Antibody Fv variants against a YCII-related domain-containing protein

The target was a YCII-related domain-containing protein from the Terrabacteria group, possibly a single domain of it.

Target sequence: MKYVLVFYGGGMPDTPAAQARVLKQWSRWYENLGKAVVDGGLPFSGRVNKIRDDGTSAKGPIGQRATGYAILDAQDLDKATRMARGCPILKSGGSIAVYETASMM

Starting Fv: VH: QVQLVQSGAEVKKPGASVKVSCKASGYTFYVDSINWMRQAPGQGLEWMGWIDPYDGKTKYADKFQGRVTFTLDTSISTAYMELSRLRSDDTAVYYCARFDIYLLTVDYWGQGTLVTVSS VL: DVVMTQSPLSLPVTLGQPASISCRSSQSPVKGFPLGSFHWYLQKPGQSPQLLIYKVSNRFSGVPDRFSGSGSGTDFTLKISRVEAEDVGVYYCMQTLLGILTFGQGTKLEIK

A model of the two together, with the target as the first chain:
């Protein structure tokens, strides 16, 4: 099944060398996951709108502002959660929501 | 002026081991992993794996798992590849190369080390 | 496992004429965060391989602008607009995917 990870918090350090180290830590996490990585995701720009059920919209997130996403393939939610525990963002004080998708077919 | 300088050619008998060195200069050794490739005479390039100088972690290609070992001496910015239980089809030129995370590939290569395995 | 297939394997070219080399991967790169891409290398006679093109279409430092890369999905192409004598050698495509490097078989370019 597919699992959508939504990232919160985190950030990039100030220097190119420290940034390269962060990129390498993320690459290693994905390498360890291997074929389970469906989409390595992207950071969010920080711009977000919410749309209500009457079609009106406002600037800002619903709840805490997310900072990025990824998509994994896993057998179940517990396994997807264990995969997510290796993410470097957790050591930077960030957090992860792991969403289970439902089968449509 | 990134430079990777490898140890000299080796001649080995079947069943022996060989250890090739790769000394790096001109960049911060801890930042980029060192990848190992080989090329048998008249053949294409074959990836063997990598070692990360930051923490010493390794990845080995399945074909070499159990026979190859990558190590480091960070005090002299040097990576090593040791291949054991040599056989005649291990005769090849062995290369080290630096992996750049921004390029997503190896950019600078060592000069190569010929290892000849013959009885 | 990823398989990289190059075409042609031998490429005789007249000086000053264009050349084109194709590469096909059995598996697309995983999208999103930089988990993999396609690259091109040249190995001149008696030398180590040299990076020509990284991430499909970016020329590496010092590579002449007569070299260009393109492609999408699993199909990738290296083009040389005008072949020069110094371009002789074996050209390799390579895929990086999740920390694994996979080379194509090579294309030998020769001046006829």
């Amino acid at each position: 099944m597919k699992y959508v990870l939504v990232f919160y918090g985190g950030g990039m350090p100030d220097t190119p060398a420290a940034q390269a180290r962060v990129l390498k830590q993320w690459s290693r996490w994905y390498e360890n996951l291997g074929k389970a990585v469906v989409d390595g995701g992207l950071p969010f720009s920080g711009r977000v709108n919410k749309i209500r059920d009457d079609g009106t919209s406002a600037k800002g997130p619903i709840g805490q502002r997310a900072t990025g996403y990824a998509i994994l393939d896993a057998q179940d939610l517990d396994k997807a959660t264990r995969m997510a525990r290796g993410c470097p963002i957790l050591k930077s004080g960030g957090s992860i929501a792991v969403y289970e998708t439902a089968s449509m077919m | 002026q990134v430079q990777l300088v490898q140890s000299g050619a080796e001649v080995k008998k079947p069943g022996a081991s060989v250890k090739v060195s790769c000394k790096a200069s001109g960049y911060t050794f801890y930042v980029d992993s060192i990848n190992w490739m080989r090329q048998a005479p008249g053949q294409g390039l074959e990836w063997m794996g990598w070692i990360d100088p930051y923490d010493g972690k390794t990845k080995y290609a399945d074909k070499f798992q159990g026979r190859v070992t990558f190590t480091l001496d960070t005090s002299i910015s040097t990576a090593y590849m040791e291949l054991s239980r040599l056989r005649s089809d291990d005769t090849a030129v062995y290369y080290c190369a630096r992996f750049d995370i921004y390029l997503l590939t190896v950019d600078y290569w060592g000069q190569g080390t010929l290892v000849t395995v013959s009885s | 496992d990823v398989v990289m297939t190059q075409s042609p394997l031998s490429l005789p070219v007249t000086l000053g004429q264009p050349a084109s080399i194709s590469c096909r991967s059995s598996q697309s790169p995983v999208k999103g965060f930089p988990l993999g891409s396609f690259h091109w290398y040249l190995q001149k006679p008696g030398q180590s391989p040299q990076l020509l093109i990284y991430k499909v279409s970016n020329r590496f430092s010092g590579v002449p602008d007569r070299f260009s890369g393109s492609g999408s999905g699993t199909d990738f192409t290296l083009k040389i607009s005008r072949v020069e004598a110094e371009d002789v050698g074996v050209y390799y495509c390579m895929q990086t995917l999740l920390g694994i490097l996979t080379f194509g078989q090579g294309t030998k370019l020769e001046i006829k």

The site comprised a helix, from Pro16 to Glu31, and the following loop, from Gly34 to Leu42. Numbering is sequential along each chain, without an antibody scheme. Binder residues are marked VH or VL, and unmarked residues are the target's. All structures, contacts and binding outcomes described here were computed rather than measured. Each mutant was made from, and compared with, the working design, meaning the best one so far.

The first mutant combined VH Ile101Met and VL Leu98Gln. The isoleucine had rested on Leu23 and Lys24, and the leucine on target Tyr30 and Gly34. This variant was predicted to bind less strongly than the start. Its placement on the target was uncertain, so contacts could not explain the loss.

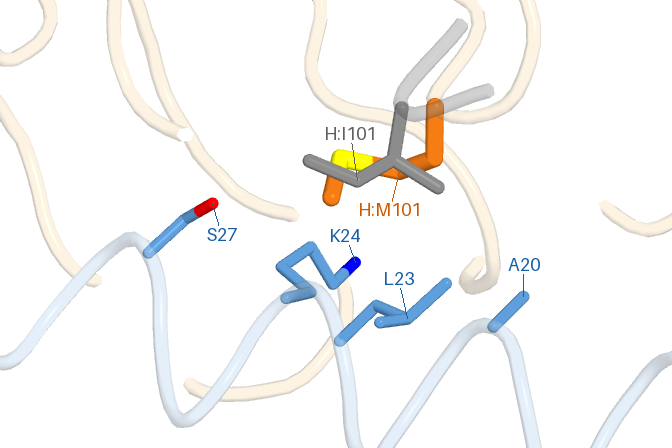
VH Ile101Met is overlaid on the earlier pose near target Leu23 and Lys24, with the old side chain gray, the new one orange and target residues blue. Only one of the repeated predictions is pictured each time, with dashes for its possible hydrogen bonds; the text goes by what most predictions agree on, which may be fewer bonds.

VH Asp52Gln and VL Val30His replaced an aspartate salt-bridged to Lys24 and Arg28 and a valine lying against Val37. Against the working design, the pair likely lost on predicted binding. No reliable pose emerged, though removing a charge beside two basic residues was a plausible cost.

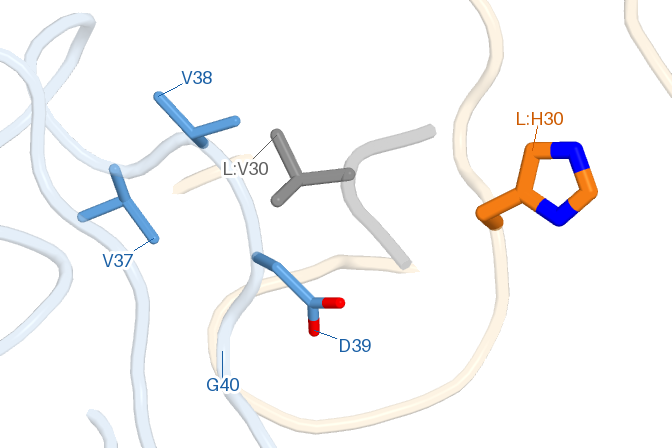
VL Val30His is overlaid on the earlier pose beside target Val37 to Gly40.

VH Asp32Tyr came with VH Tyr102Phe. The aspartate had grazed Lys24, while the tyrosine had packed against Ala20 and Leu23 and hydrogen-bonded to the backbone of Pro16 and Ala20. The predicted advantage went to the mutant by a wide margin, and it became the working design. VH Tyr32 still only grazed Lys24, and VH Phe102 lay against Gln19, Ala20 and Leu23. VH Val31 gained contact with Ala17 and the VL Gly99 backbone bonded to target Glu31, while VL Leu98 left target Tyr30. The Fv may have settled better along the helix, but neither substitution could be credited alone.

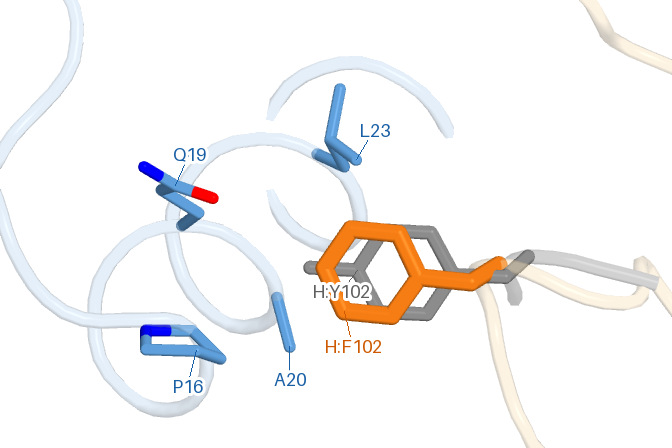
VH Tyr102Phe is shown with target Pro16, Gln19, Ala20 and Leu23.

VH Asp52Phe and VH Tyr54Phe changed residues that had bridged to Lys24 and Arg28 and leaned on Arg21, respectively. Modelled binding moved sharply downward. The pose was unresolved, but phenylalanine can offer these basic residues neither a countercharge nor a hydroxyl, which may have mattered.

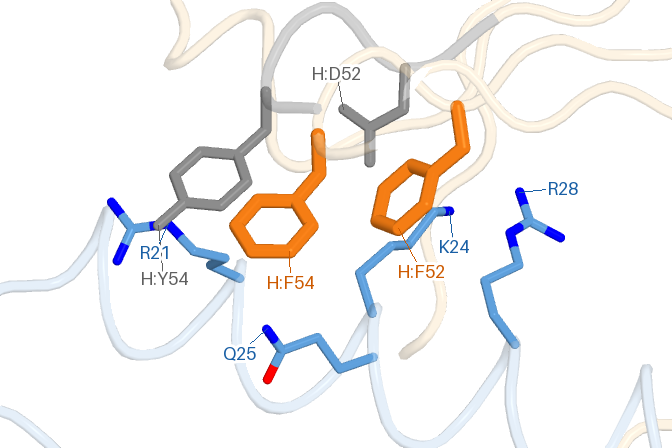
VH Asp52Phe and VH Tyr54Phe are shown with target Arg21, Lys24 and Arg28.

VH Val31Leu was paired with VL Leu98Thr. The valine had touched Ala17 and bonded through its backbone to Lys24, and the leucine had met target Glu31 and Gly34. The variant was expected to bind far less strongly. Without a dependable pose, the cause remained open.

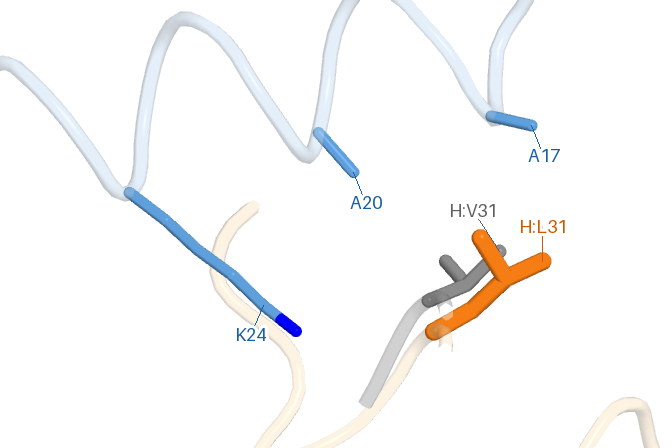
VH Val31Leu is shown with target Ala17, Ala20 and Lys24.

VH Val31Asn and VH Asp52Asn altered the same valine and the aspartate bridging Lys24 and Arg28. Against the working design, they lost heavily on predicted binding. The complex could not be modelled with confidence. Asparagine keeps the shape of aspartate without its charge, a possible cause, though the valine replacement could also have contributed.

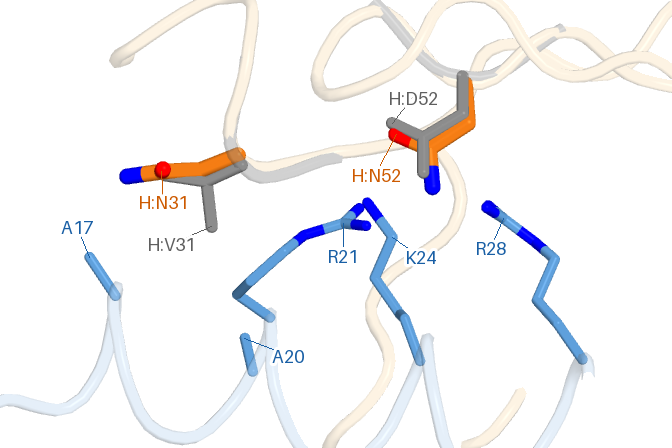
VH Val31Asn and VH Asp52Asn are overlaid on the earlier pose near target Ala17, Lys24 and Arg28.

VH Val31Glu and VH Ser33Asp replaced the valine on Ala17 and a serine that had brushed Lys24. The computed advantage lay strongly with the mutant, and both substitutions were carried forward. VH Asp33 formed salt bridges with Lys24 and Arg28, whereas VH Glu31 hardly reached the target. VH Asp55 gave up its bridge to Arg28, and some packing on both basic residues was lost. A well-placed second carboxylate alongside VH Asp52 seemed the likeliest reason for the gain.

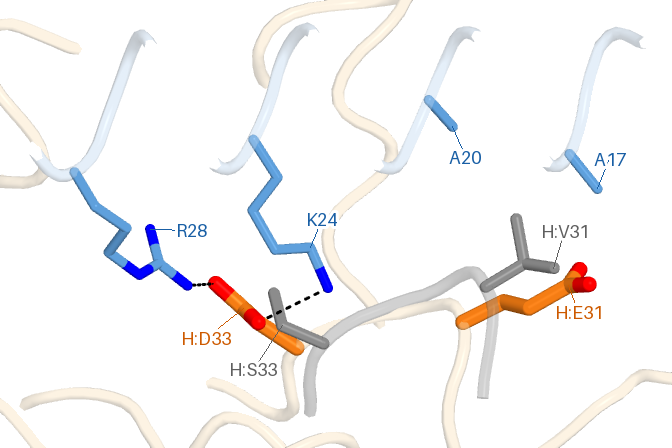
VH Val31Glu and VH Ser33Asp are shown with target Ala17, Lys24 and Arg28.

VL Val30Asn and VL Gly32Ala changed the valine on Val37 and a glycine skimming Asp39 to Leu42. Modelled binding moved downward. VL Asn30 held no stable contact, VL Lys31 left Asp39, and VL Phe33 lost packing on target Tyr30 and Gly40. Added polarity or bulk may have loosened the fit between the two loops.

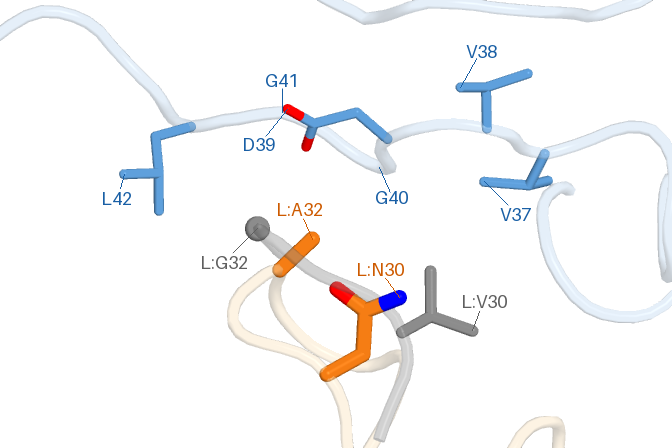
VL Val30Asn and VL Gly32Ala are shown with target Val37 to Leu42.

VH Tyr30Gly and VH Asp33Gly removed a ring with no lasting target contact and a carboxylate paired with Lys24 and Arg28. The variant was predicted to bind much less strongly. Both glycines merely brushed Lys24, and VH Trp50 came off Arg28. The missing salt bridges probably outweighed the return of the one from VH Asp55, and two glycines may also have made the loop too flexible.

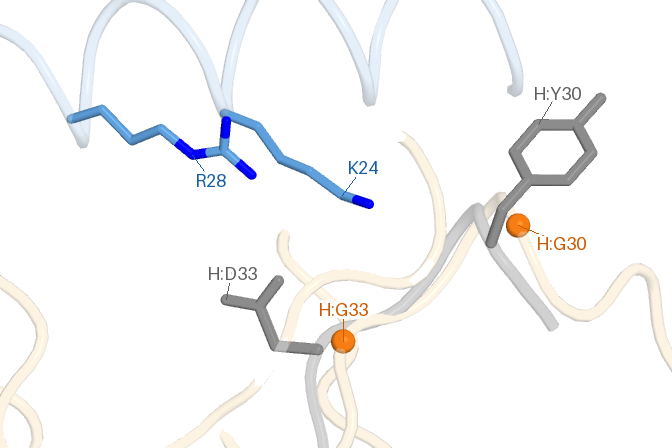
VH Tyr30Gly and VH Asp33Gly are shown with target Lys24 and Arg28.

VH Asp52Gln and VL Leu98Asn replaced the other partner of Lys24 and Arg28 and the leucine then covering target Tyr30, Glu31 and Gly34. Against the working design, the pair lost badly in the prediction. No trustworthy pose resulted, so lost charge and lost nonpolar contact both remained possible causes.

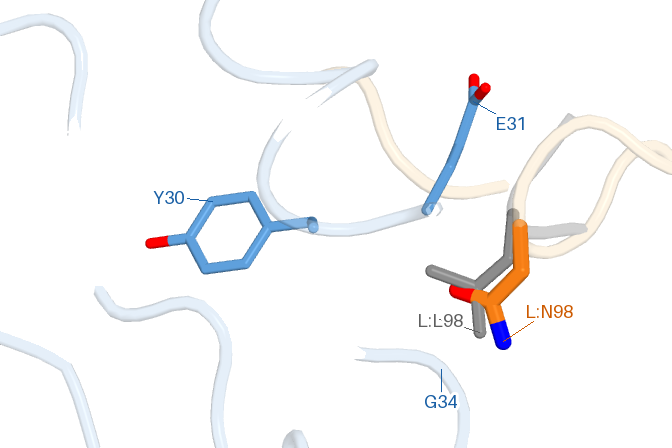
VL Leu98Asn is overlaid on the earlier pose near target Tyr30, Glu31 and Gly34.

VH Phe102Tyr and VL Leu98Arg changed the ring on Gln19, Ala20 and Leu23, together with that same leucine. Predicted binding was about tied, and the working design stayed. VH Tyr102 regained its hydrogen bonds to the helix backbone, and VL Arg98 packed against target Glu31 and Gly34. Either ring seemed acceptable, and the long stem of arginine may have stood in for leucine, although opposing effects could have cancelled.

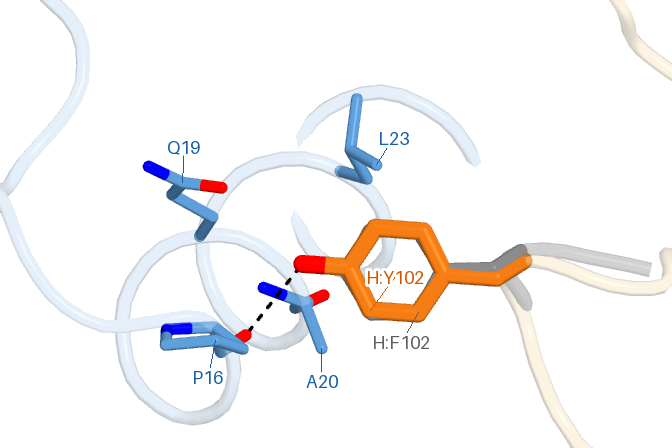
VH Phe102Tyr is shown with target Pro16, Gln19, Ala20 and Leu23.

VL Val30Thr and VL Leu98Gly altered the valine on Val37 and the leucine on target Tyr30, Glu31 and Gly34. Computed binding fell. The threonine found no steady partner, the glycine scarcely reached target Glu31, and VL Lys31 left Asp39. Reduced nonpolar packing was the likely cost.

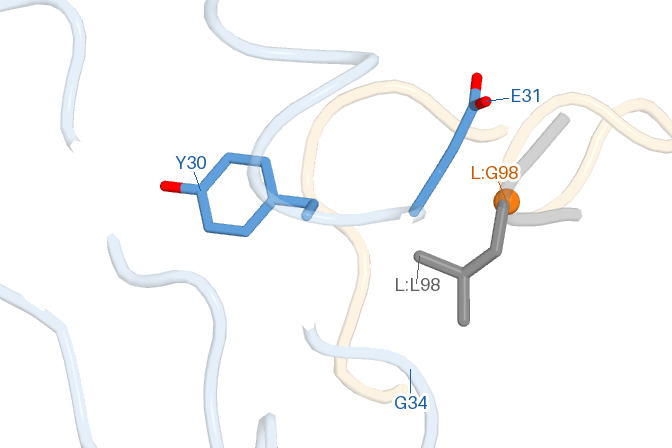
VL Leu98Gly is shown with target Tyr30, Glu31 and Gly34.

VH Phe102Leu and VL Gly99Arg replaced the ring on the helix and a glycine just touching target Glu31. The variant was expected to bind far more weakly. VH Leu102 met Pro16, Gln19 and Ala20 but no longer packed against Leu23. VL Arg99 bridged to target Glu31 yet sat near Lys24 and Arg28, and VH Asp33 and VH Trp50 both lost Arg28. Charge repulsion and altered packing probably outweighed the salt bridges gained here and elsewhere.

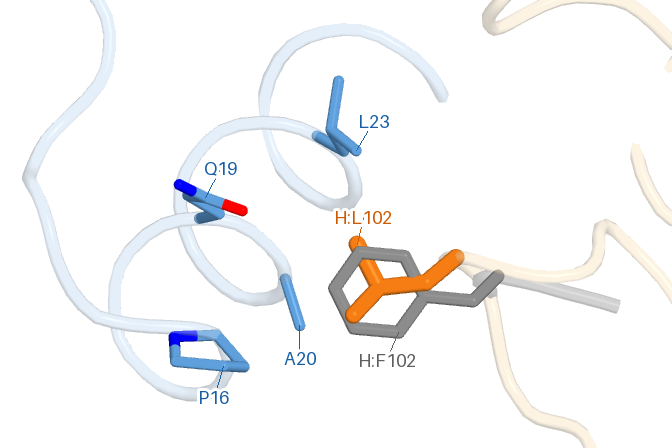
VH Phe102Leu is shown with target Pro16, Gln19, Ala20 and Leu23.

VH Asp33Tyr and VL Gly32Thr changed a partner of Lys24 and Arg28 and the glycine beside the target loop. Against the working design, they lost by a large predicted margin. VH Tyr33 only leaned on Lys24, VL Thr32 grazed Gly40, and neighbouring VL contacts with Asp39 and Leu23 disappeared. Packing apparently could not replace charge pairing, and the threonine may have crowded the loop.

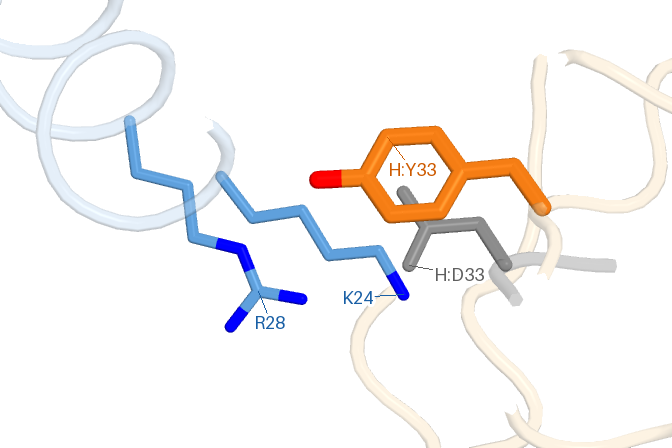
VH Asp33Tyr is shown with target Lys24 and Arg28.

VH Asp52Glu and VH Phe102Ile lengthened an acid bridging Lys24 and Arg28 and replaced the ring on Gln19, Ala20 and Leu23. The modelled advantage lay heavily with the working design. VH Glu52 kept both bridges, while VH Ile102 made only glancing contact with Leu23, which pointed to the missing ring as the likelier cause.

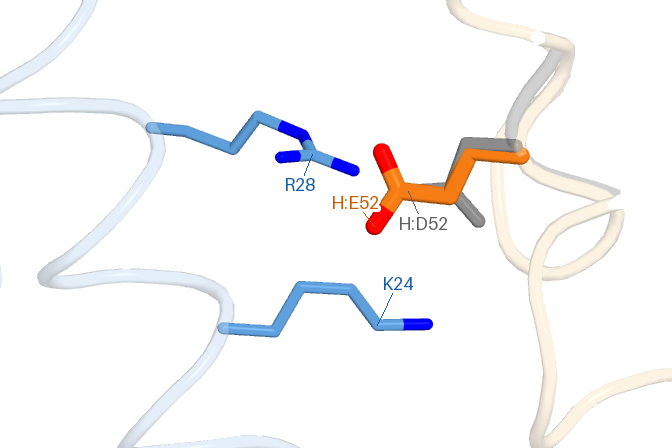
VH Asp52Glu is shown with target Lys24 and Arg28.

VL Phe33Leu accompanied VL Gly99Arg. The phenylalanine had nestled among target Leu23, Trp26, Ser27, Tyr30 and Gly40, with a backbone bond to Gly41, and the glycine had brushed target Glu31. Predicted binding dropped steeply. VL Leu33 had no persistent contact, while VL Arg99 lay on Ser27 near Arg28, which lost its bridge to VH Asp33. Both the absent ring and the added positive charge probably hurt.

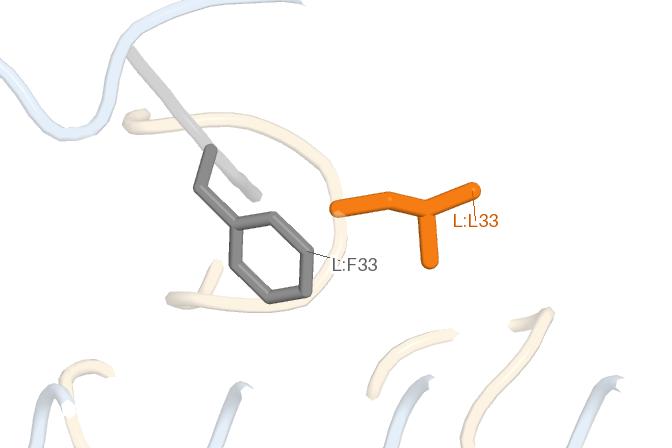
VL Phe33Leu is shown with the old binder overlaid on the new pose and no target residue close enough to draw.

VH Ile101Leu and VH Phe102Leu changed neighbours that had both covered Ala20 and Leu23, with the ring also reaching Gln19. The variant was predicted to bind far less strongly. VH Leu101 rested on Leu23 and Lys24, but VH Leu102 only skimmed Leu23, again suggesting that an aliphatic side chain there covered the helix less well than a ring.

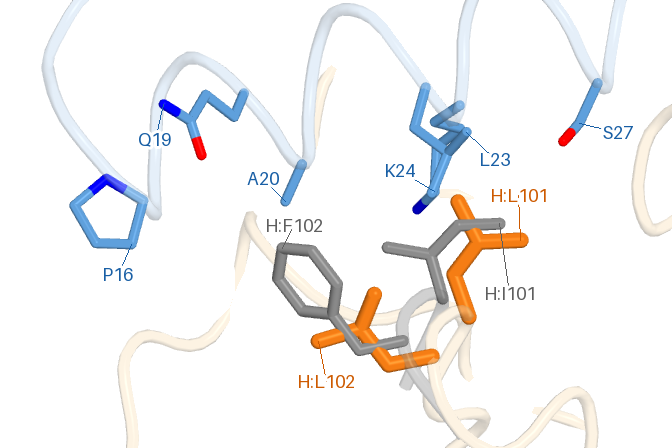
VH Ile101Leu and VH Phe102Leu are shown with target Gln19, Ala20, Leu23 and Lys24.

The best design overall carried VH Val31Glu, VH Asp32Tyr, VH Ser33Asp and VH Tyr102Phe, with VL unchanged. It ranked far above the start in predicted binding, and its interface was modelled with moderate confidence.

Final Fv: VH: QVQLVQSGAEVKKPGASVKVSCKASGYTFYEYDINWMRQAPGQGLEWMGWIDPYDGKTKYADKFQGRVTFTLDTSISTAYMELSRLRSDDTAVYYCARFDIFLLTVDYWGQGTLVTVSS VL: DVVMTQSPLSLPVTLGQPASISCRSSQSPVKGFPLGSFHWYLQKPGQSPQLLIYKVSNRFSGVPDRFSGSGSGTDFTLKISRVEAEDVGVYYCMQTLLGILTFGQGTKLEIK

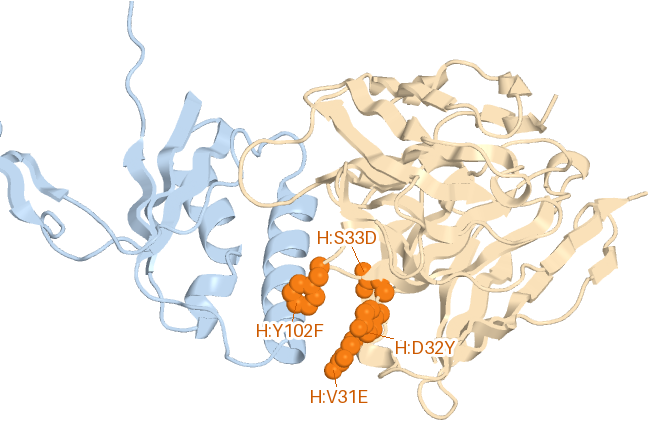
The final complex is shown with the target pale blue, the binder pale orange and the side chains that differ from the start as orange spheres.

The predictions favored a binder that met Lys24 and Arg28 with aspartates at VH 33 and VH 52, supported by VH Trp50 on Arg28 and VH Tyr54 on Arg21. Over Ala20 and Leu23 they favored VH Ile101 and an aromatic ring, phenylalanine or possibly tyrosine, at VH 102. The preferred VL had Phe33 between the target's helix and loop, Val30 on Val37, a glycine at VL 32 beside the backbone bonds to Gly40 and Gly41, and leucine or perhaps arginine at VL 98. They disfavored neutralizing either aspartate, trading the rings at VH 102 or VL 33 for aliphatic side chains, making VL 30 polar, enlarging VL 32 and placing arginine at VL 99 near the basic patch. Because substitutions always came in pairs, each single-position preference remained an inference.